Q: How does an antibody grip a small helical surface crowded with charged side chains, which already have good partners in water? The target is an RNA polymerase alpha subunit C-terminal domain-containing protein from Nitrosomonadales.

Target: MHESIDPFVKLTPRTLRLLHEEGLTTVEKVVEVYRRNELFSIRNFGTKSLREIDTWFPVKPAKSQIALSIINDR

Starting antibody Fv: VH: EVQLVESGGGLVQPGGSLRLSCAASGFTFSSYTMSWVRQAPGKGPEWVANISSDGSETHYVDSVKGRFTISRDNAKNSLYLQMNSLRAEDTAVYYCARIALGAGFFNYWGQGTLVTVSS VL: DIQMTQSPSSLSASVGDRVTVTCRASEFISDKLNWYQQKPGKAPKVLIYAANILYSGVPSRFSGSGSGTDFTLTISSLQPEDFATYYCQQDYSTSPTFGQGTKLEIK

Predicted structure:
Amino acid sequence: MHESIDPFVKLTPRTLRLLHEEGLTTVEKVVEVYRRNELFSIRNFGTKSLREIDTWFPVKPAKSQIALSIINDR
Amino acid sequence: EVQLVESGGGLVQPGGSLRLSCAASGFTFSSYTMSWVRQAPGKGPEWVANISSDGSETHYVDSVKGRFTISRDNAKNSLYLQMNSLRAEDTAVYYCARIALGAGFFNYWGQGTLVTVSS
Amino acid sequence: DIQMTQSPSSLSASVGDRVTVTCRASEFISDKLNWYQQKPGKAPKVLIYAANILYSGVPSRFSGSGSGTDFTLTISSLQPEDFATYYCQQDYSTSPTFGQGTKLEIK
């Protein structure tokens, strides 16, 4: 028996709203946009919101440890 | 706040040309696909053209291919529509619109600028 | 091009009524169907995307349903501010298309 944790329930209401306003309602879409480094393009989506994504979403970088390190520093 | 402000509309004769502009603010313009959507009086909206975030891909509705050119200047946060060989059926309010980052709906629209093509 | 056909073209209803409008695509579009509300002199505003997901700030009396080719927008209890024209739009193809609209008028 596996329990899946829906990462969207772990987000603050603010971060959830920002994703929703861009149609980012599935884990796959959030991960896709994260991997393009485009989450910062969302109005008012800052480093605190990015840390929420880093914490709860499966966003392991394909090949950029430097980009991930910069995001986590904020 | 996201703002899109169109300009450049007006009255023009058939066969004439007009250039529309859209000034964008309140978001990272260079990361978004942008669109022109028009609406003729009493009709529903009609998508006209899309341009990718870096400007490398464009798509047009068939009725404007070869006559209209969408372009962008990311350094100026500006979107453009060059309209040539205008026809009466191009008469409409033209909206600058932003496609949502994660889906294909238009989540932000400008106020529109009126183009009237008439003798 | 994928043609979007809305019905009815206009509808009269009273405050408190349940209102249903439909949109049919000429071919399969999965759940790639969005609904917009437009009031005179204003740009459209997105209400629903992906057939049934309410956009941020949209009242819960609005709902969407459908998949494939047949889609429905429902207003469960009509309010005075809901009198407007409603458009569906597909984003399945690279050439998005809109329906011709349903005008909702006060009876």
């Amino acid at each position: 028996m596996h329990e899946s944790i829906d990462p969207f329930v772990k987000l603050t209401p603010r971060t959830l709203r920002l994703l929703h306003e861009e149609g980012l309602t599935t884990v796959e879409k959030v991960v896709e946009v994260y991997r393009r480094n485009e989450l910062f393009s969302i109005r008012n989506f800052g480093t605190k919101s990015l840390r929420e994504i880093d914490t709860w979403f499966p966003v392991k970088p394909a090949k950029s440890q430097i980009a991930l390190s910069i995001i986590n520093d904020r | 706040e996201v703002q899109l402000v169109e300009s450049g509309g007006g009255l023009v004769q058939p066969g004439g040309s007009l250039r529309l502009s859209c000034a964008a603010s309140g978001f990272t313009f260079s990361s978004y696909t942008m669109s022109w959507v028009r609406q003729a009086p009493g009709k529903g909206p009609e998508w006209v053209a899309n341009i990718s975030s870096d400007g490398s891909e464009t798509h047009y509705v068939d009725s404007v291919k070869g006559r209209f050119t969408i372009s962008r200047d990311n350094a100026k946060n500006s979107l453009y529509l060059q309209m040539n060989s205008l026809r009466a059926e191009d008469t409409a309010v033209y909206y600058c619109a932003r496609i949502a980052l994660g889906a294909g709906f238009f989540n932000y629209w400008g106020q529109g600028t009126l183009v009237t093509v008439s003798s | 091009d994928i043609q979007m056909t809305q019905s009815p073209s206009s509808l009269s209803a009273s405050v408190g009524d349940r209102v249903t409008v439909t949109c049919r695509a000429s071919e399969f579009i999965s759940d790639k169907l969005n609904w917009y509300q437009q009031k005179p002199g204003k740009a459209p505003k997105v209400l629903i995307y992906a057939a049934n997901i309410l956009y941020s700030g949209v009242p819960s009396r609005f709902s969407g349903s459908g998949s494939g080719t047949d889609f429905t927008l429902t207003i469960s209890s009509l309010q005075p501010e809901d009198f407007a024209t409603y458009y569906c739009q597909q984003d399945y193809s690279t050439s998005p298309t809109f329906g011709q609209g349903t005008k909702l008028e006060i009876k």

A: Any polar group it buries needs a replacement for that water, and its loops must fit the nonpolar patches in between. All structures and binding outcomes here come from prediction, and none from measurement. Numbering runs sequentially along each chain, without an antibody scheme. Each design is compared with the parent, the best so far.

Q: What does light Tyr55Asp/Ser56Ala do in CDR-L2?

A: The starting parent has no reliable placement on the target, so none of its residues has assignable contacts. This design underperforms in silico. It is also unplaced, which leaves the reason open.

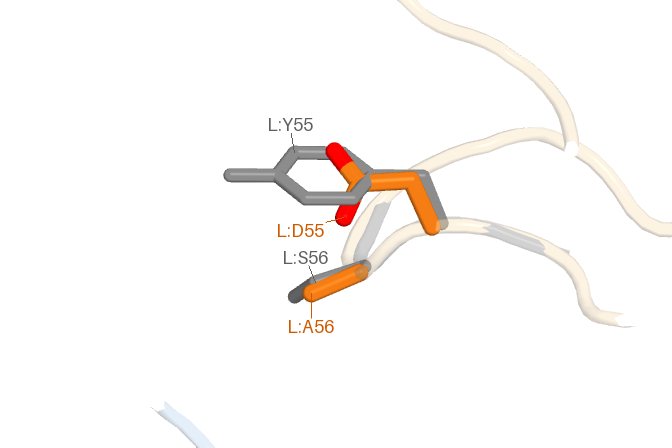
Light Tyr55Asp/Ser56Ala, with no target residue in range and the parent overlaid on the new pose; close-ups show old side chains gray, new ones orange and target residues blue. Only one of the repeated predictions is pictured each time, with dashes for its possible hydrogen bonds; some don't hold up in repeat predictions, and the text doesn't count them.

Q: How about heavy Ser31His/Ala100Tyr with light Tyr49Thr?

A: These span CDR-H1, CDR-H3 and the light framework, with no known partners. Together they give a predicted loss. The pose stays uncertain, and no single mutation can be blamed.

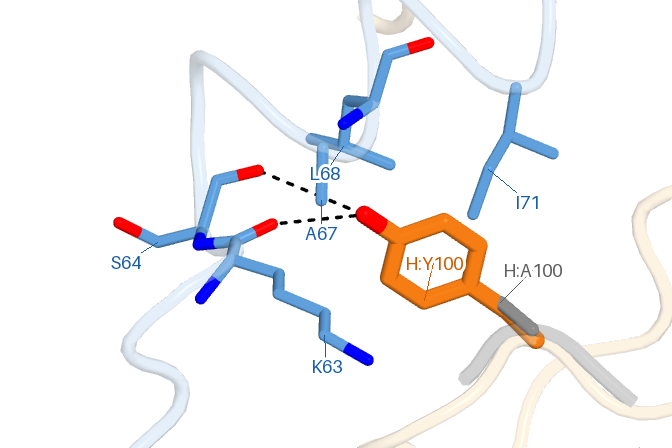
Heavy Ala100Tyr near target Lys63, Ala67 and Leu68, with the parent overlaid on the new pose.

Q: And heavy Asn107Asp, in CDR-H3?

A: A neutral amide without assigned contacts becomes an acid, and the calculation disfavors it. No dependable pose emerges, though the lost hydrogen-bond donor or the added charge could matter.

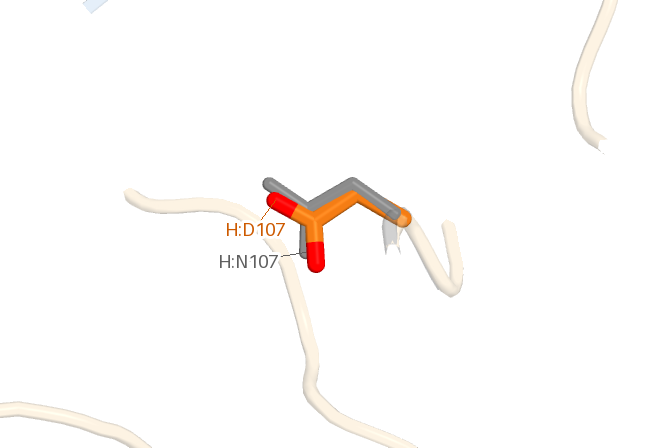
Heavy Asn107Asp, with the parent overlaid on the new pose and no target residue in range.

Q: What comes of heavy Ser31Leu?

A: Replacing this small polar residue, whose partners are unknown, is predicted to be harmful. The leucine has no trustworthy contacts to explain why.

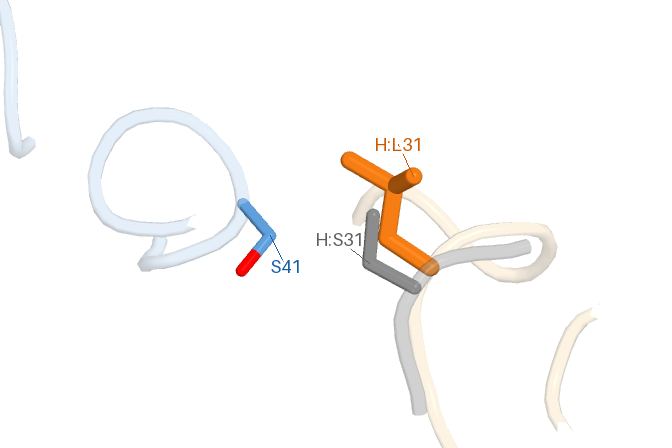
Heavy Ser31Leu beside target Ser41.

Q: Does light Leu54Ser matter?

A: This CDR-L2 leucine has no established contact, and the swap is predicted to be harmless. The antibody remains unplaced, and the parent stays.

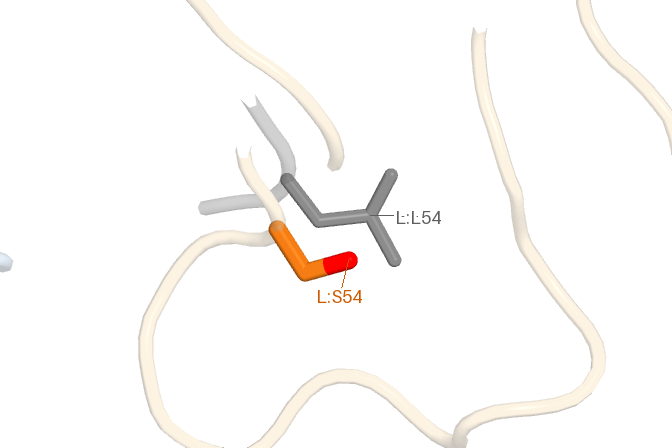
Light Leu54Ser, with no target residue in range.

Q: What about heavy Asn107Val with light Ser56Gly?

A: Neither old residue has a known partner. The design comes out about level in silico and is not kept. Heavy Val107 grazes target Glu21, while light Gly56 makes no lasting contact, so neither seems to offer much grip.

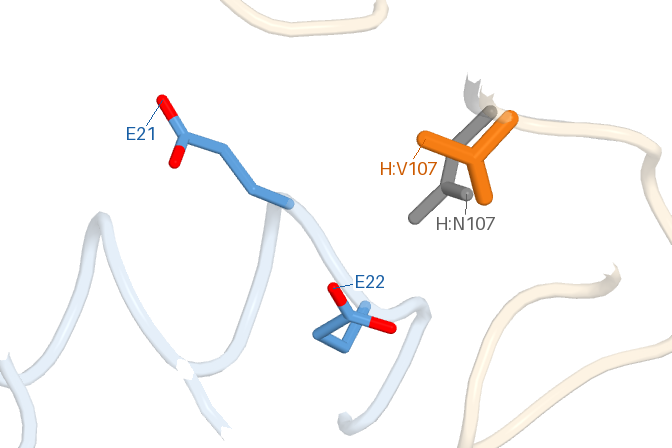
Heavy Asn107Val near target Glu21 and Glu22.

Q: And heavy Ser31His alone?

A: Again starting from the unplaced serine, the prediction is essentially unchanged. The histidine rests against target Ser41, apparently to little effect. Since it is tolerated alone, the earlier triple's predicted loss probably involves its other mutations.

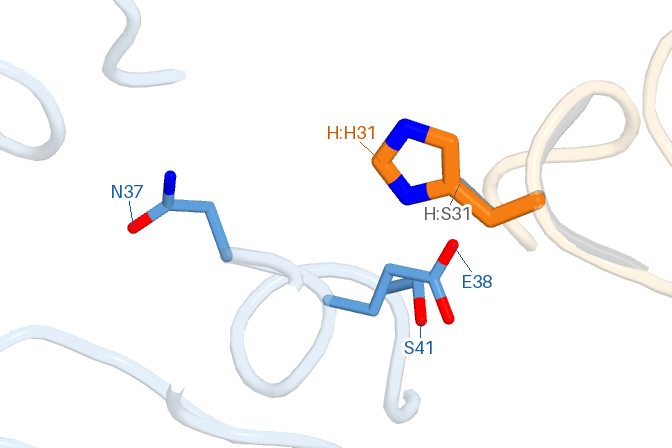
Heavy Ser31His with target Asn37, Glu38 and Ser41.

Q: How does heavy Leu101Trp fare?

A: A CDR-H3 leucine without defined contacts becomes a large aromatic, and the design is predicted to bind more weakly. Bulk may be the trouble, but the pose is too doubtful to say.

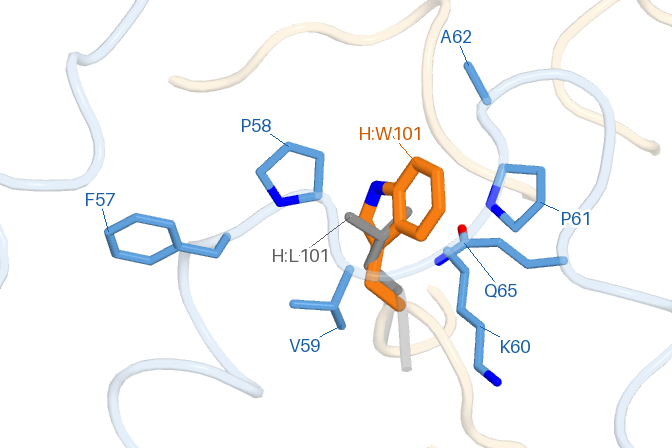
Heavy Leu101Trp near target Phe57, Pro58 and Val59, with the parent overlaid on the new pose.

Q: What of heavy Ser31Arg/Leu101Met with light Ile53Leu?

A: None of the old residues has an assigned partner. The calculation is roughly indifferent, and the pose is still unresolved. The starting design remains the parent.

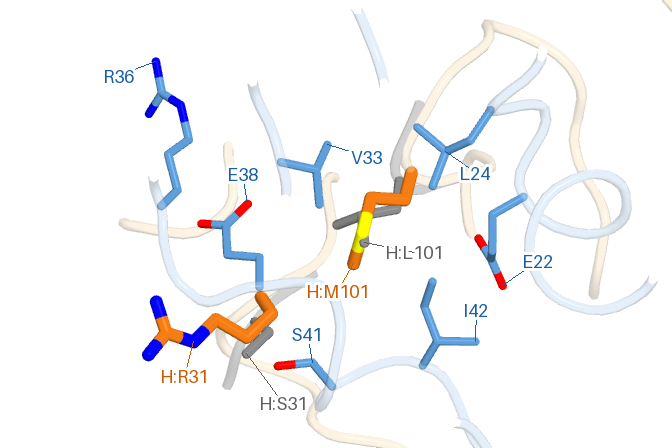
Heavy Ser31Arg/Leu101Met with target Glu22, Leu24, Glu38, Ser41 and Ile42.

Q: What happens with heavy Gly102Ala?

A: This CDR-H3 glycine also lacks defined contacts. Adding a methyl group gives a predicted gain, and the design becomes the parent. The antibody now has a credible pose: heavy Ala102 forms a backbone-to-backbone hydrogen bond with target Glu22, packs against Leu24, and hydrogen-bonds through its backbone to Lys29. Glycine has the same backbone groups, so the methyl probably helps by limiting the loop's flexibility and covering a small nonpolar patch.

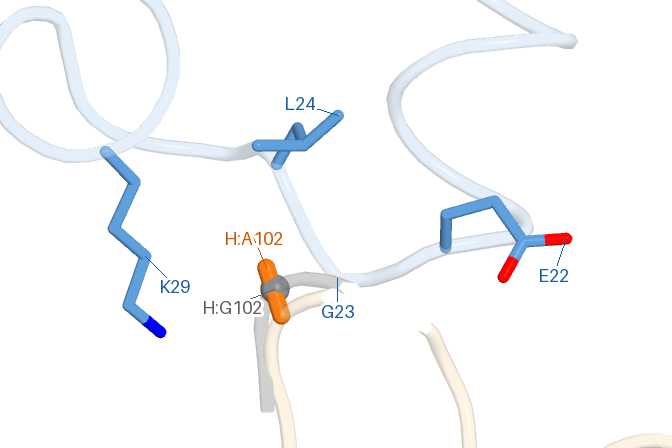
Heavy Gly102Ala with target Glu22, Gly23, Leu24 and Lys29.

Q: And heavy Ala102Lys/Phe105Val, both in CDR-H3?

A: The alanine holds the contacts just described, and the phenylalanine lies against target Gly23. The result is a large predicted loss, and the pose becomes unreliable. Lysine may crowd the site and repel target Lys29, while valine may be too short to cover Gly23. Their effects cannot be separated.

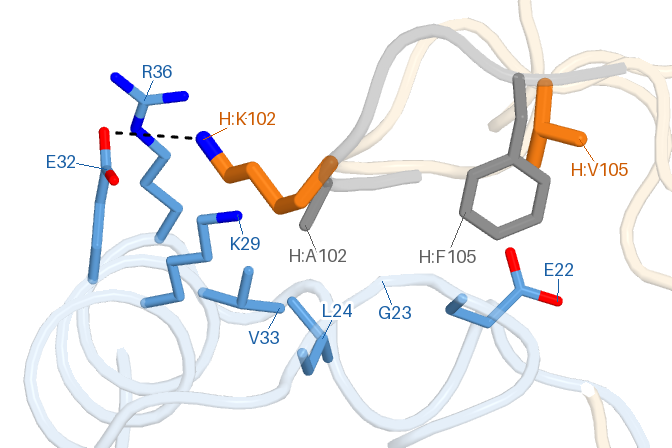
Heavy Ala102Lys/Phe105Val with target Glu22, Gly23, Leu24 and Lys29.

Q: How does light Tyr49Asp/Ser56Asn compare?

A: In the parent, framework Tyr49 hydrogen-bonds to the backbone of target His20 and packs on Gly23 and Thr25. Light Ser56 touches target Arg17 and Glu21, hydrogen-bonding to the latter. The pair outperforms that parent in silico and is carried forward.

Light Asp49 only brushes target Gly23 and Thr25, while light Asn56 lies against Arg17 and hydrogen-bonds to its backbone. Elsewhere, heavy Tyr108 gains a hydrogen bond to target Glu21, and light Tyr55 gains one to that residue's backbone. The interface may be settling more snugly around Glu21, but neither mutation can be credited alone.

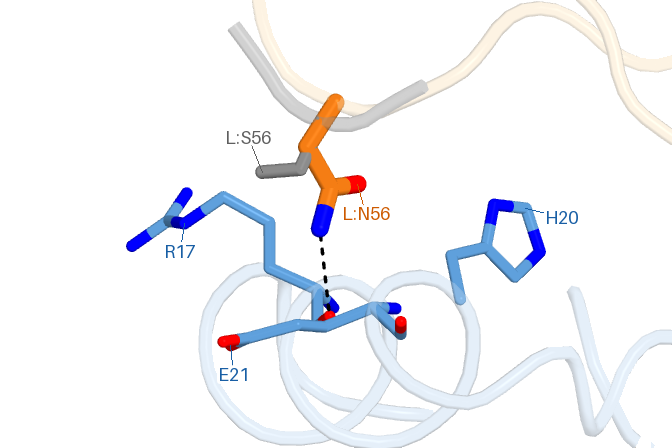
Light Ser56Asn with target Arg17, His20 and Glu21.

Q: What about heavy Ala102Ser/Tyr108Trp?

A: The alanine sits against target Glu22, Leu24 and Lys29. The tyrosine, at the end of CDR-H3, packs on Glu21 and hydrogen-bonds to it and Arg43. This design is strongly disfavored by the calculation, and no dependable pose survives. Serine would put a hydroxyl beside nonpolar Leu24, and tryptophan lacks tyrosine's hydroxyl while adding bulk. Either could be responsible.

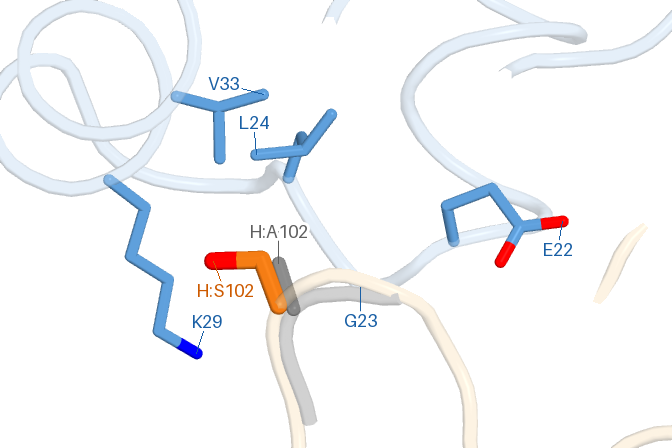
Heavy Ala102Ser with target Glu22, Leu24, Lys29 and Val33.

Q: And heavy Ala103Gly?

A: This CDR-H3 alanine only skims target Glu22, Gly23 and Lys29. The design is predicted to bind far more weakly, and its placement becomes uncertain. Such faint contacts hardly explain that, so the methyl may help shape the loop in this parent.

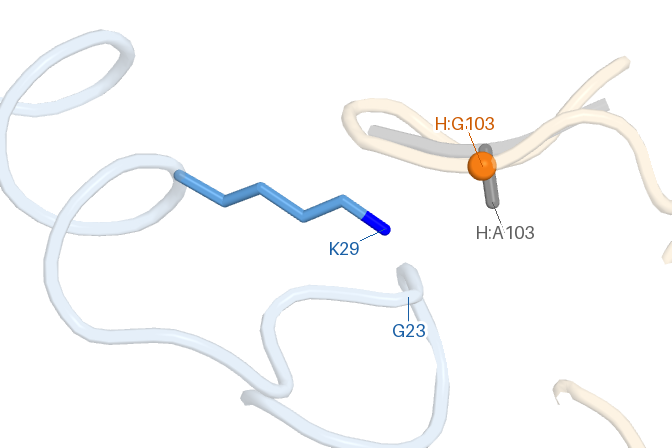
Heavy Ala103Gly near target Gly23 and Lys29.

Q: What does light Tyr55Asn do?

A: The tyrosine packs against target Glu21 and hydrogen-bonds to its backbone. Its replacement is predicted to be very harmful, leaving no credible pose. Asparagine can hydrogen-bond too, but probably lacks the reach and broad surface of the ring. The earlier aspartate here fits that reading, though it came with another mutation.

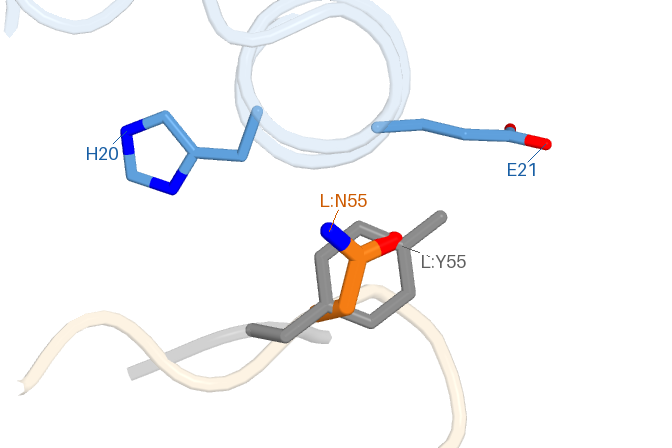
Light Tyr55Asn near target His20 and Glu21.

Q: How about heavy Arg98Lys/Ile99Leu/Ala103Gly, all in CDR-H3?

A: The arginine forms a salt bridge with target Glu22, the isoleucine has no steady contact, and the alanine skims Glu22, Gly23 and Lys29. The design is predicted to bind much more tightly, and it becomes the parent.

Heavy Lys98 keeps the salt bridge, Leu99 grazes target Glu22, and Gly103 has the same faint contacts as alanine. Heavy Leu101, itself unchanged, gains a backbone-to-backbone hydrogen bond with Glu22. The glycine alone gives a large predicted loss on the same parent, so its effect depends on one or both companion mutations. Perhaps together they let the loop adopt a better-fitting shape.

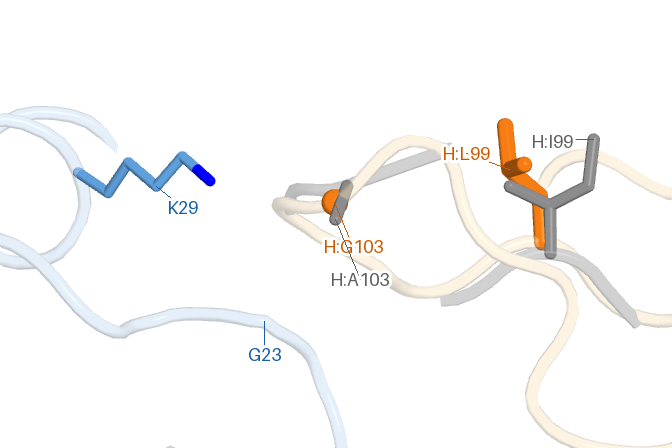
Heavy Ile99Leu/Ala103Gly with target Gly23 and Lys29.

Q: Which design is best overall?

A: That one, carrying heavy Arg98Lys/Ile99Leu/Gly102Ala/Ala103Gly and light Tyr49Asp/Ser56Asn. It far outperforms the start in silico, although its predicted interface is only moderately confident.

Final sequence: VH: EVQLVESGGGLVQPGGSLRLSCAASGFTFSSYTMSWVRQAPGKGPEWVANISSDGSETHYVDSVKGRFTISRDNAKNSLYLQMNSLRAEDTAVYYCAKLALAGGFFNYWGQGTLVTVSS VL: DIQMTQSPSSLSASVGDRVTVTCRASEFISDKLNWYQQKPGKAPKVLIDAANILYNGVPSRFSGSGSGTDFTLTISSLQPEDFATYYCQQDYSTSPTFGQGTKLEIK

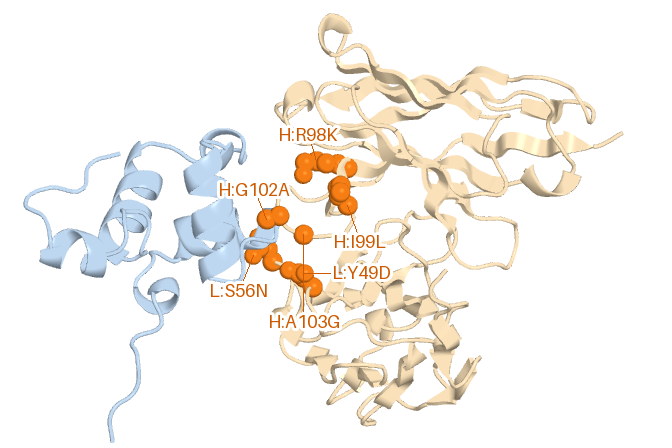
The final complex, with the target pale blue, the binder pale orange and side chains that differ from the start as orange spheres.

Q: So what does this target want from a binder?

A: The predictions favor surrounding target Glu21 and Glu22 with partners. Glu22 takes a positive charge at heavy 98, a neutral hydrogen-bonding amide at heavy 107, and the backbone of heavy Leu101 and Ala102. Glu21 takes tyrosines at light 55 and heavy 108, which both pack and hydrogen-bond.

Nonpolar contact comes from a small side chain at heavy 102 against target Leu24, heavy Leu101 against Ile42, and the ring of heavy Phe105 over Gly23. At the edges, light Asn56 bonds to the backbone of target Arg17, and heavy Ser31 and Tyr32 bond to Ser41.

The calculations argue against shrinking light Tyr55, or placing an acid at heavy 107, tryptophan at heavy 101 or leucine at heavy 31. They also disfavor long or polar residues at heavy 102, though that evidence comes from paired mutations. Light Lys32 remains near target Lys29, a possible repulsion left untested. Glycine at heavy 103 is favored only alongside the mutations at 98 and 99, so this loop is best judged as a whole.